# Side-chain chemistry at a nanobody interface with a putative pre-16S rRNA nuclease

The site on this bacterial target, a putative pre-16S rRNA nuclease, mixes hydrophobic side chains with charged ones across strands, helices and loops. A binder must cover the nonpolar surface while accommodating the polar groups around it, which are costly to strip of water. Binding was never measured here: all structures and outcomes are computational predictions.

Target sequence: MRILALDIGDRRIGVAMSDPVGILATPHSIIGRTADADDMAAIVKILEQYQIKKIVVGFPIKLDGNVGDQAIKVQVFVEHLVAHTGVPVEYRDERMSTVSARRLMQQSRTKKVKQKVHDDAAAAAVILQSYLDEQAPSVDL

Starting nanobody sequence: QVQLVETGGGLVQPGGSLRLSCTASGFTSSNGVMTWYRQAPGKQRELVAVIMLRDGAPNYTDSVRGRFTISRDNTKNMVYLQMNSLKPEDTAVYYCNVNANRSWGQGTQVTVSS

Predicted complex (target, then binder):
Amino acid sequence: MRILALDIGDRRIGVAMSDPVGILATPHSIIGRTADADDMAAIVKILEQYQIKKIVVGFPIKLDGNVGDQAIKVQVFVEHLVAHTGVPVEYRDERMSTVSARRLMQQSRTKKVKQKVHDDAAAAAVILQSYLDEQAPSVDL
Amino acid sequence: QVQLVETGGGLVQPGGSLRLSCTASGFTSSNGVMTWYRQAPGKQRELVAVIMLRDGAPNYTDSVRGRFTISRDNTKNMVYLQMNSLKPEDTAVYYCNVNANRSWGQGTQVTVSS
């Protein structure tokens, strides 16, 4: 089963996708946000092309501030997406995905690799990989 | 296919307390988000509180921080909203949702009136 992950920001949406068996997450693309309808259409095209049956979305929680503003923006967009497509969404705590991505890249050989890790599609892939690892029955803990 | 049932609303005086309960059936993920919202008549639905199901980490909007507490019963598929020091502006229908479930429950009415 192929699963899509979204990292929904104000200006960009990072997109990651699993393999058909649901073991490995890879970065797929970045959607430059313009209007919600255009952003939605870009996501729908991906859902149809790859026959996606489930979406994972990073939930924007910030420990130092009001969660309402950004979380509401993401939730409103996701509510529209679910209403339009009927594809179920699961939110994930993006705090873990950000920490995991930075730990993996601290062993990087060069600064250039760090720039690629901060890509919104790479952030979405870390979120998705964390989800896939939890679903596997015999994953190394 | 997730079904959401909110209970525990009622009529209270300012300064009073209520405890809301949310039951989510048909939801099986251990790493999700449960959220309480409220909607007053003629207003948009607004976020109140959120809890991470994995570790129980909560967060709140500023208007309820310090007065409301969201919690989870680890032995049951239930989430609670303890509402203390209630104010008339807390009057609303309260809804819970898990992740971005398409179907909403009926909600539970909270009325704070002297």

Numbering is sequential along each chain and follows no antibody scheme. Each trial makes one substitution in the template, the best binder found so far.

## 1. A100Y

A100, in the binder's CDR3, rests against target V89 and Y91. The A100Y variant is predicted to be affinity-neutral, and the template stands. Tyrosine keeps target Y91 and reaches V78, E79 and V82, but contact with V89 goes, as does that between binder N99 and target Y91. Gains and losses may cancel.

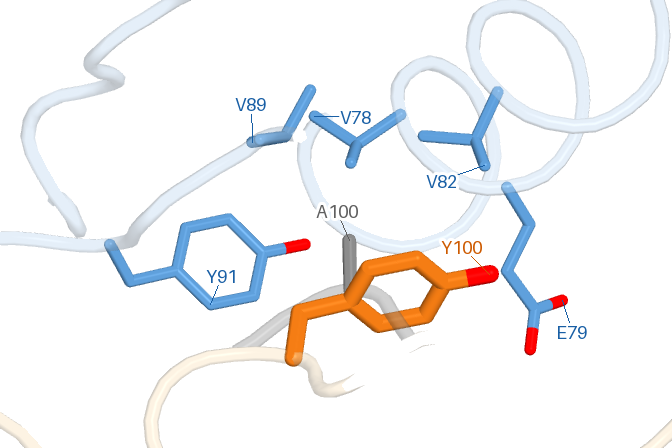
A100Y beside target V78, E79, V82, V89 and Y91, with the old side chain gray, the new one orange and target residues blue. The close-ups each come from a single predicted structure, whose polar contacts are dashed; the description keeps to bonds found in a majority of the models.

## 2. N99D

The neighbouring N99 lies against target E90 and Y91. Compared with the template, N99D produces tighter predicted binding and is carried forward. Aspartate keeps these contacts and hydrogen-bonds to the backbone of target Y91. The pose shifts, and binder T35 and Y37 form hydrogen bonds to target Q75 and E79, respectively. These bonds apparently outweigh the cost of placing an acid near target E90.

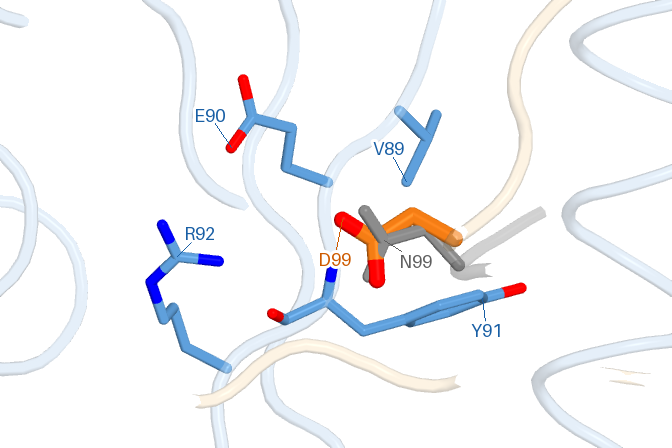
N99D with target V89, E90, Y91 and R92.

## 3. D99S

Serine now replaces D99, which contacts target E90 and bonds to the Y91 backbone. With D99S, the complex is expected to form far less readily. Serine only grazes the target strand, the pose moves, and the bonds from binder T35 and Y37 disappear. Relieving charge repulsion seems a poor exchange for the backbone bond.

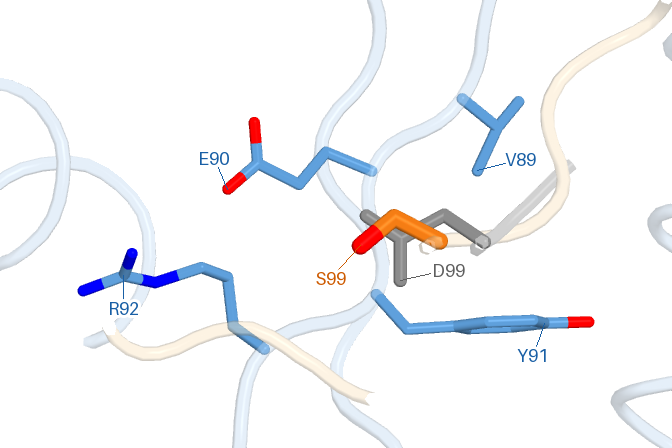
D99S with target V89, E90, Y91 and R92.

## 4. D99E

Glutamate lengthens the acid that meets target E90 and Y91 by one methylene. The D99E variant is modelled as affinity-reducing. It merely brushes target V89, and in the shifted pose binder V33 loses target F59 and binder T35 loses target Q75, although new bonds form elsewhere. Charge alone appears insufficient without the appropriate reach.

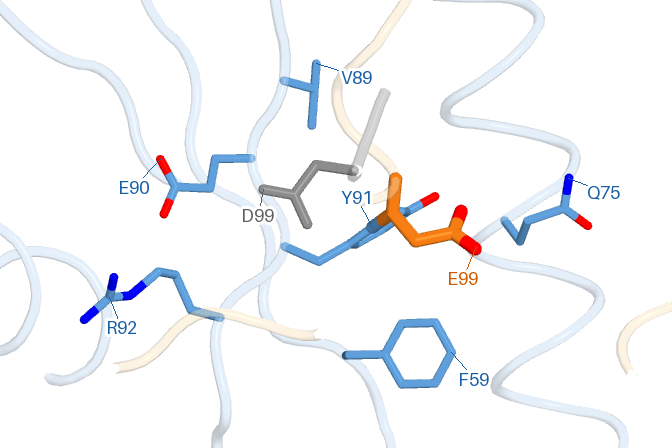
D99E with target F59, Q75, V89, E90, Y91 and R92.

## 5. V33K

V33, in CDR1, sits against the aromatic rings of target F59 and Y91. Relative to the template, V33K gives much looser predicted binding. No reliable pose emerges, plausibly because a long, charged side chain suits this hydrophobic spot poorly.

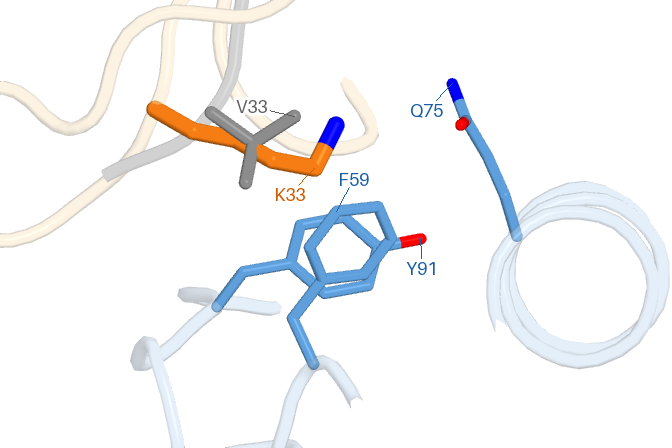
V33K with target F59, Q75 and Y91.

## 6. A100Y with D99 present

In the current template, A100 touches target V89 and Y91 and also makes a backbone-to-backbone hydrogen bond with V89. If it becomes tyrosine, the complex is predicted to form far less readily. The binder cannot be placed with confidence. The substitution was neutral beside N99, so the pose adopted with D99 may leave no room for the ring.

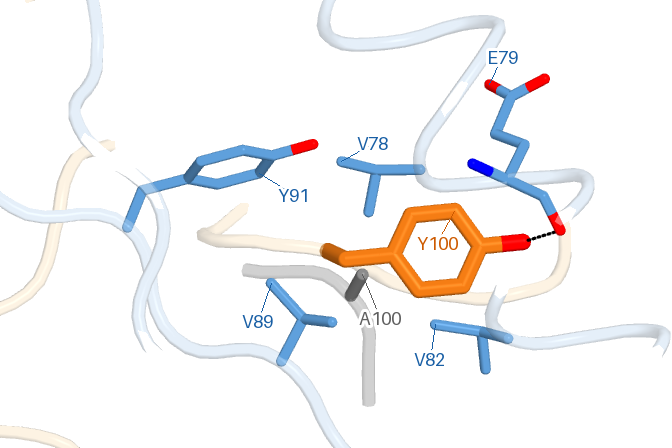
A100Y with target V78, E79, V82, V89 and Y91.

## 7. D99V

Valine puts a branched hydrocarbon in place of the aspartate bonded to target Y91. This variant is computed to be strongly affinity-reducing. Its pose is uncertain, but valine's side chain cannot hydrogen-bond, which is a likely cause.

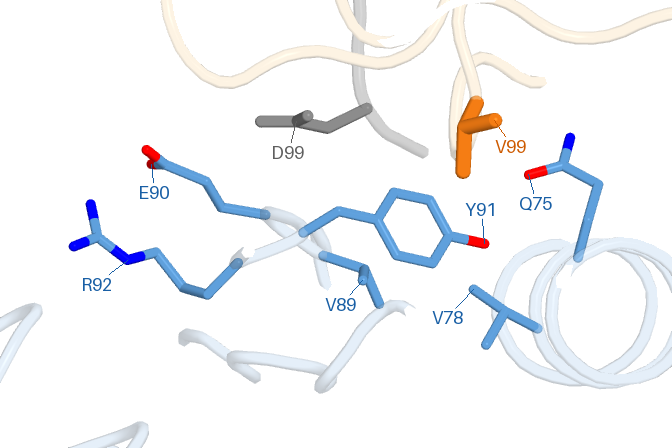
D99V with target Q75, V78, V89, E90, Y91 and R92.

## 8. V33W

Tryptophan offers a large aromatic surface where V33 meets target F59 and Y91. V33W produces far looser predicted binding than the template. No dependable pose is found. Together with V33K, this suggests that the space calls for a compact side chain, and that hydrophobicity is not enough.

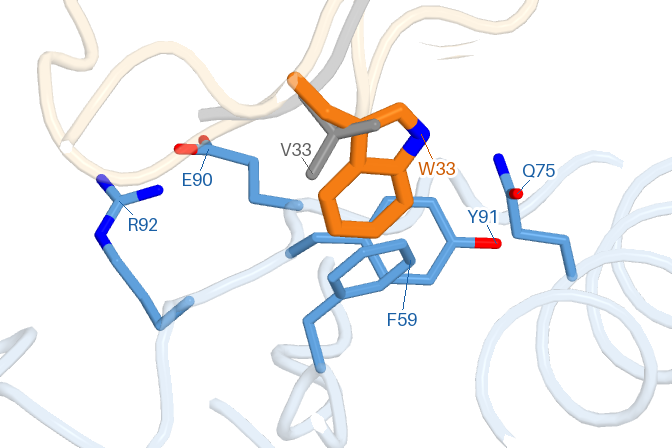
V33W, laid onto the earlier design's pose, with target F59, Q75, E90, Y91 and R92.

## 9. G32K

G32, in CDR1, makes only glancing contact with target Y91 and R92. With G32K, the complex is expected to form more readily, and this variant becomes the template. Lysine forms a salt bridge with target E90, while binder N31 loses a hydrogen bond to target E134. The positive charge may also ease the repulsion between target E90 and binder D99.

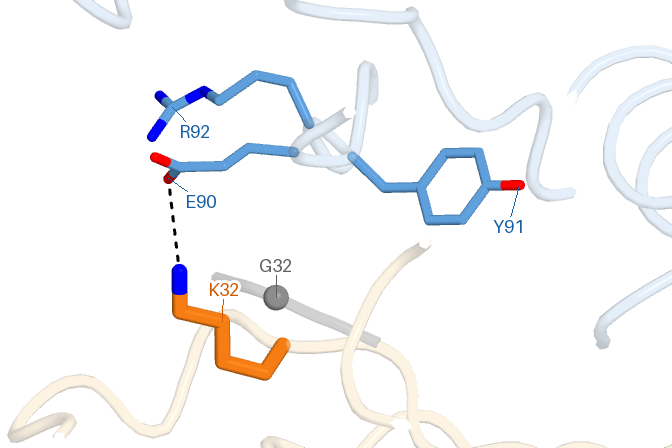
G32K with target E90, Y91 and R92.

## 10. D99Y

D99, still beside target E90 and bonded to the Y91 backbone, is exchanged for tyrosine. The predicted effect is a large reduction in affinity. No convincing pose results. The hydroxyl can hydrogen-bond, but the ring probably holds it too far out to replace aspartate.

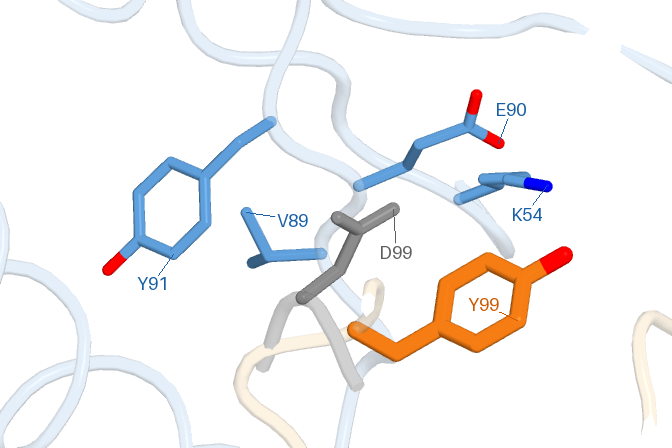
D99Y with target K54, V89, E90 and Y91.

## 11. A57I

A57, in CDR2, lightly touches the target loop at G65, N66 and V67. Against the template, A57I yields looser predicted binding. The pose shifts, leaving isoleucine only skimming target I61, L63 and R95. Despite some new contacts, binder T35 and V50 lose target Q75, and binder M52 loses target F59. The added bulk seems to displace the binder from the loop.

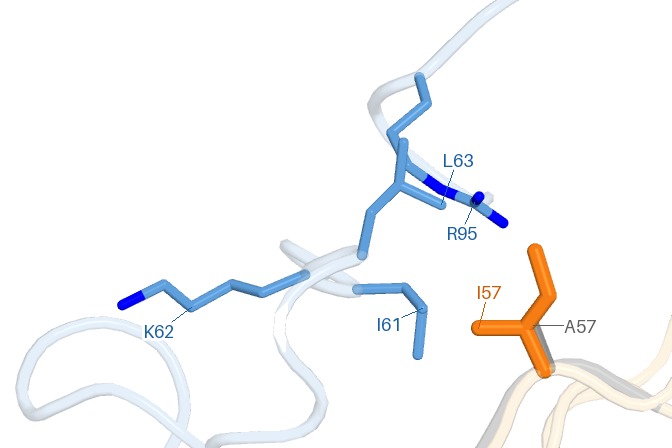
A57I, with the old binder laid onto the new pose, beside target I61, K62, L63 and R95.

## 12. D99N

This substitution restores the original asparagine opposite target E90 and Y91, now with binder K32 present. The complex is predicted to form far less readily, and no trustworthy pose is obtained. The two side chains are nearly identical in shape, so the carboxylate itself appears to matter. The contacts do not explain why the loss is so large when the starting design tolerated asparagine.

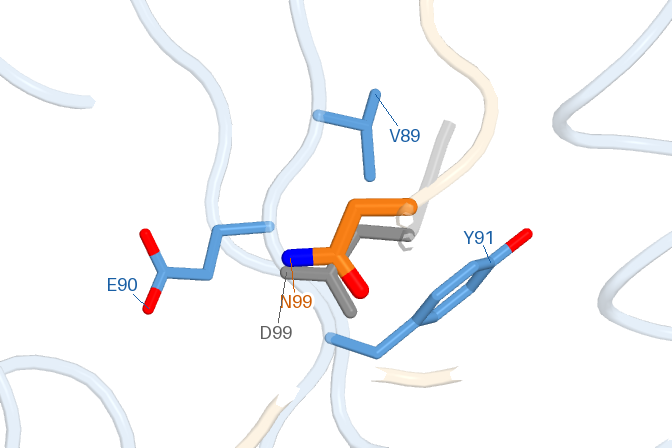
D99N with target V89, E90 and Y91.

## 13. M52K

M52, in CDR2, lies against target F59, I61 and D93. The M52K variant is modelled as affinity-reducing. Lysine keeps target I61 and forms a salt bridge with D93, but loses F59 and approaches the like-charged R95. The ion pair probably fails to repay the repulsion and lost hydrophobic contact.

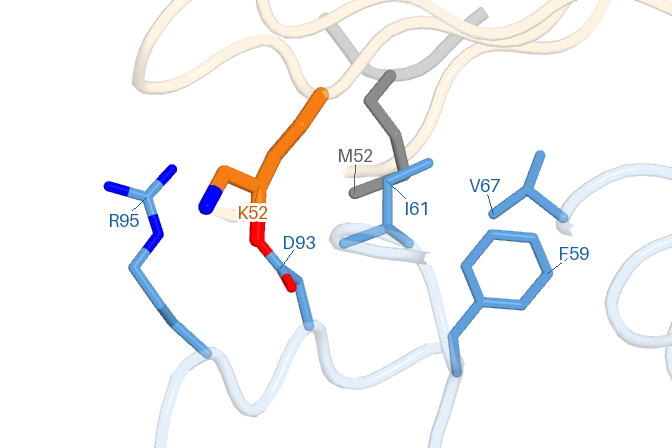
M52K with target F59, I61, V67, D93 and R95.

## 14. T35S

T35, in CDR1, hydrogen-bonds to target Q75. T35S, which removes just a methyl group, produces looser predicted binding. Serine holds no lasting target contact, and as the pose shifts, binder L47 and V50 also leave target Q75. Threonine's methyl may help orient the hydroxyl.

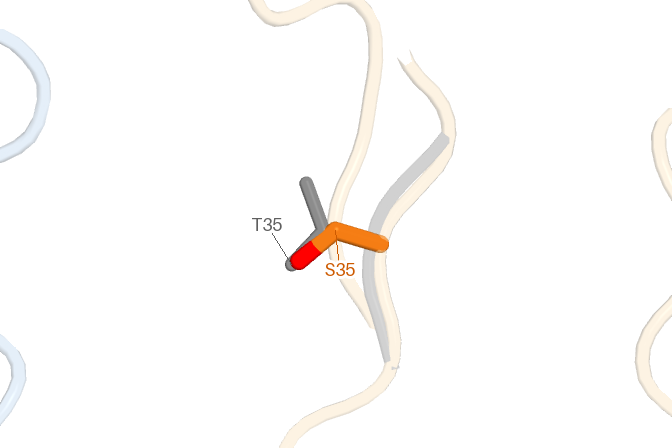
T35S, with the old binder laid onto the new pose and no target residue close enough to draw.

## 15. A57G

Glycine removes the side chain from A57, which grazes target G65, N66 and V67. With A57G, the complex is expected to form far more readily, and the substitution is kept. G57 makes backbone-to-backbone hydrogen bonds with target G65 and V67, and the backbone of binder D55 bonds to target R95. Glycine's small size and flexibility likely let the loops meet, consistent with the opposite effect of isoleucine.

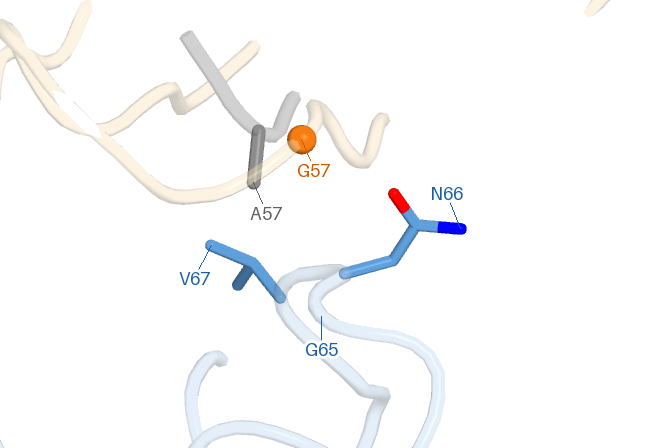
A57G with target G65, N66 and V67.

## 16. G56Q

The adjacent G56 is only marginally in contact with target G65. The G56Q variant is predicted to be affinity-reducing. Glutamine finds no steady partner, the backbone bond from binder D55 to target R95 is lost, and binder M52 leaves target F59. The loop may need glycine here to hold its shape.

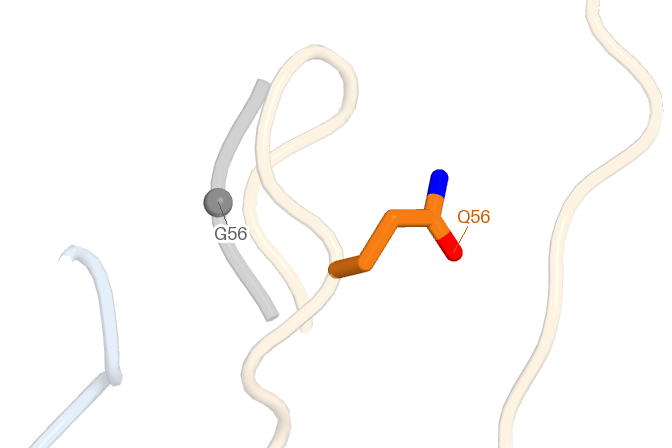
G56Q, with the old binder laid onto the new pose and no target residue close enough to draw.

## What the target asks of a binder

The best design combines G32K, A57G and N99D. It has a confidently modelled interface and is predicted to bind far better than the starting nanobody.

Final sequence: QVQLVETGGGLVQPGGSLRLSCTASGFTSSNKVMTWYRQAPGKQRELVAVIMLRDGGPNYTDSVRGRFTISRDNTKNMVYLQMNSLKPEDTAVYYCNVDANRSWGQGTQVTVSS

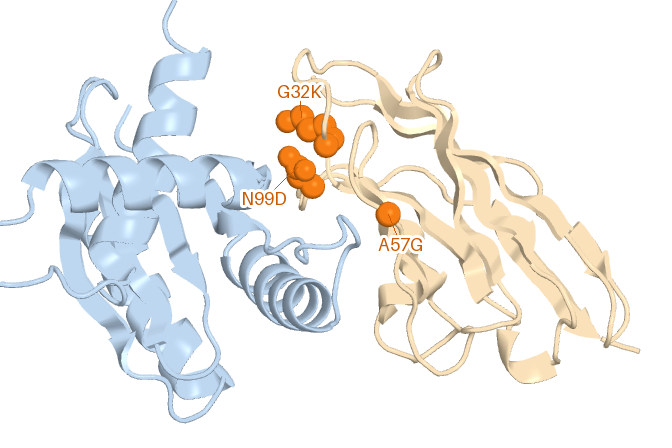
The final complex, with the target pale blue, the binder pale orange and side chains that differ from the start as orange spheres.

The predictions favor a binder that hydrogen-bonds to the target's backbone in two regions. At the target strand from V89 to Y91, this means aspartate at binder position 99 and alanine at 100, with lysine at 32 pairing with target E90. At the target loop from G65 to V67, it means glycine at binder position 57, supported by glycine at 56 and by D55, which forms a salt bridge with target R95.

Between these regions, the models prefer compact valine at binder position 33 against target F59 and Y91, methionine at 52 against target F59 and I61, and threonine at 35 bonded to target Q75. Binder L47, V50 and N59 cover the surface around target I72, though they were never varied. The predictions argue against lysine at 33 or 52, added bulk at 33, 56 or 57, tyrosine at 100 once D99 is present, and even conservative replacements of T35 or D99.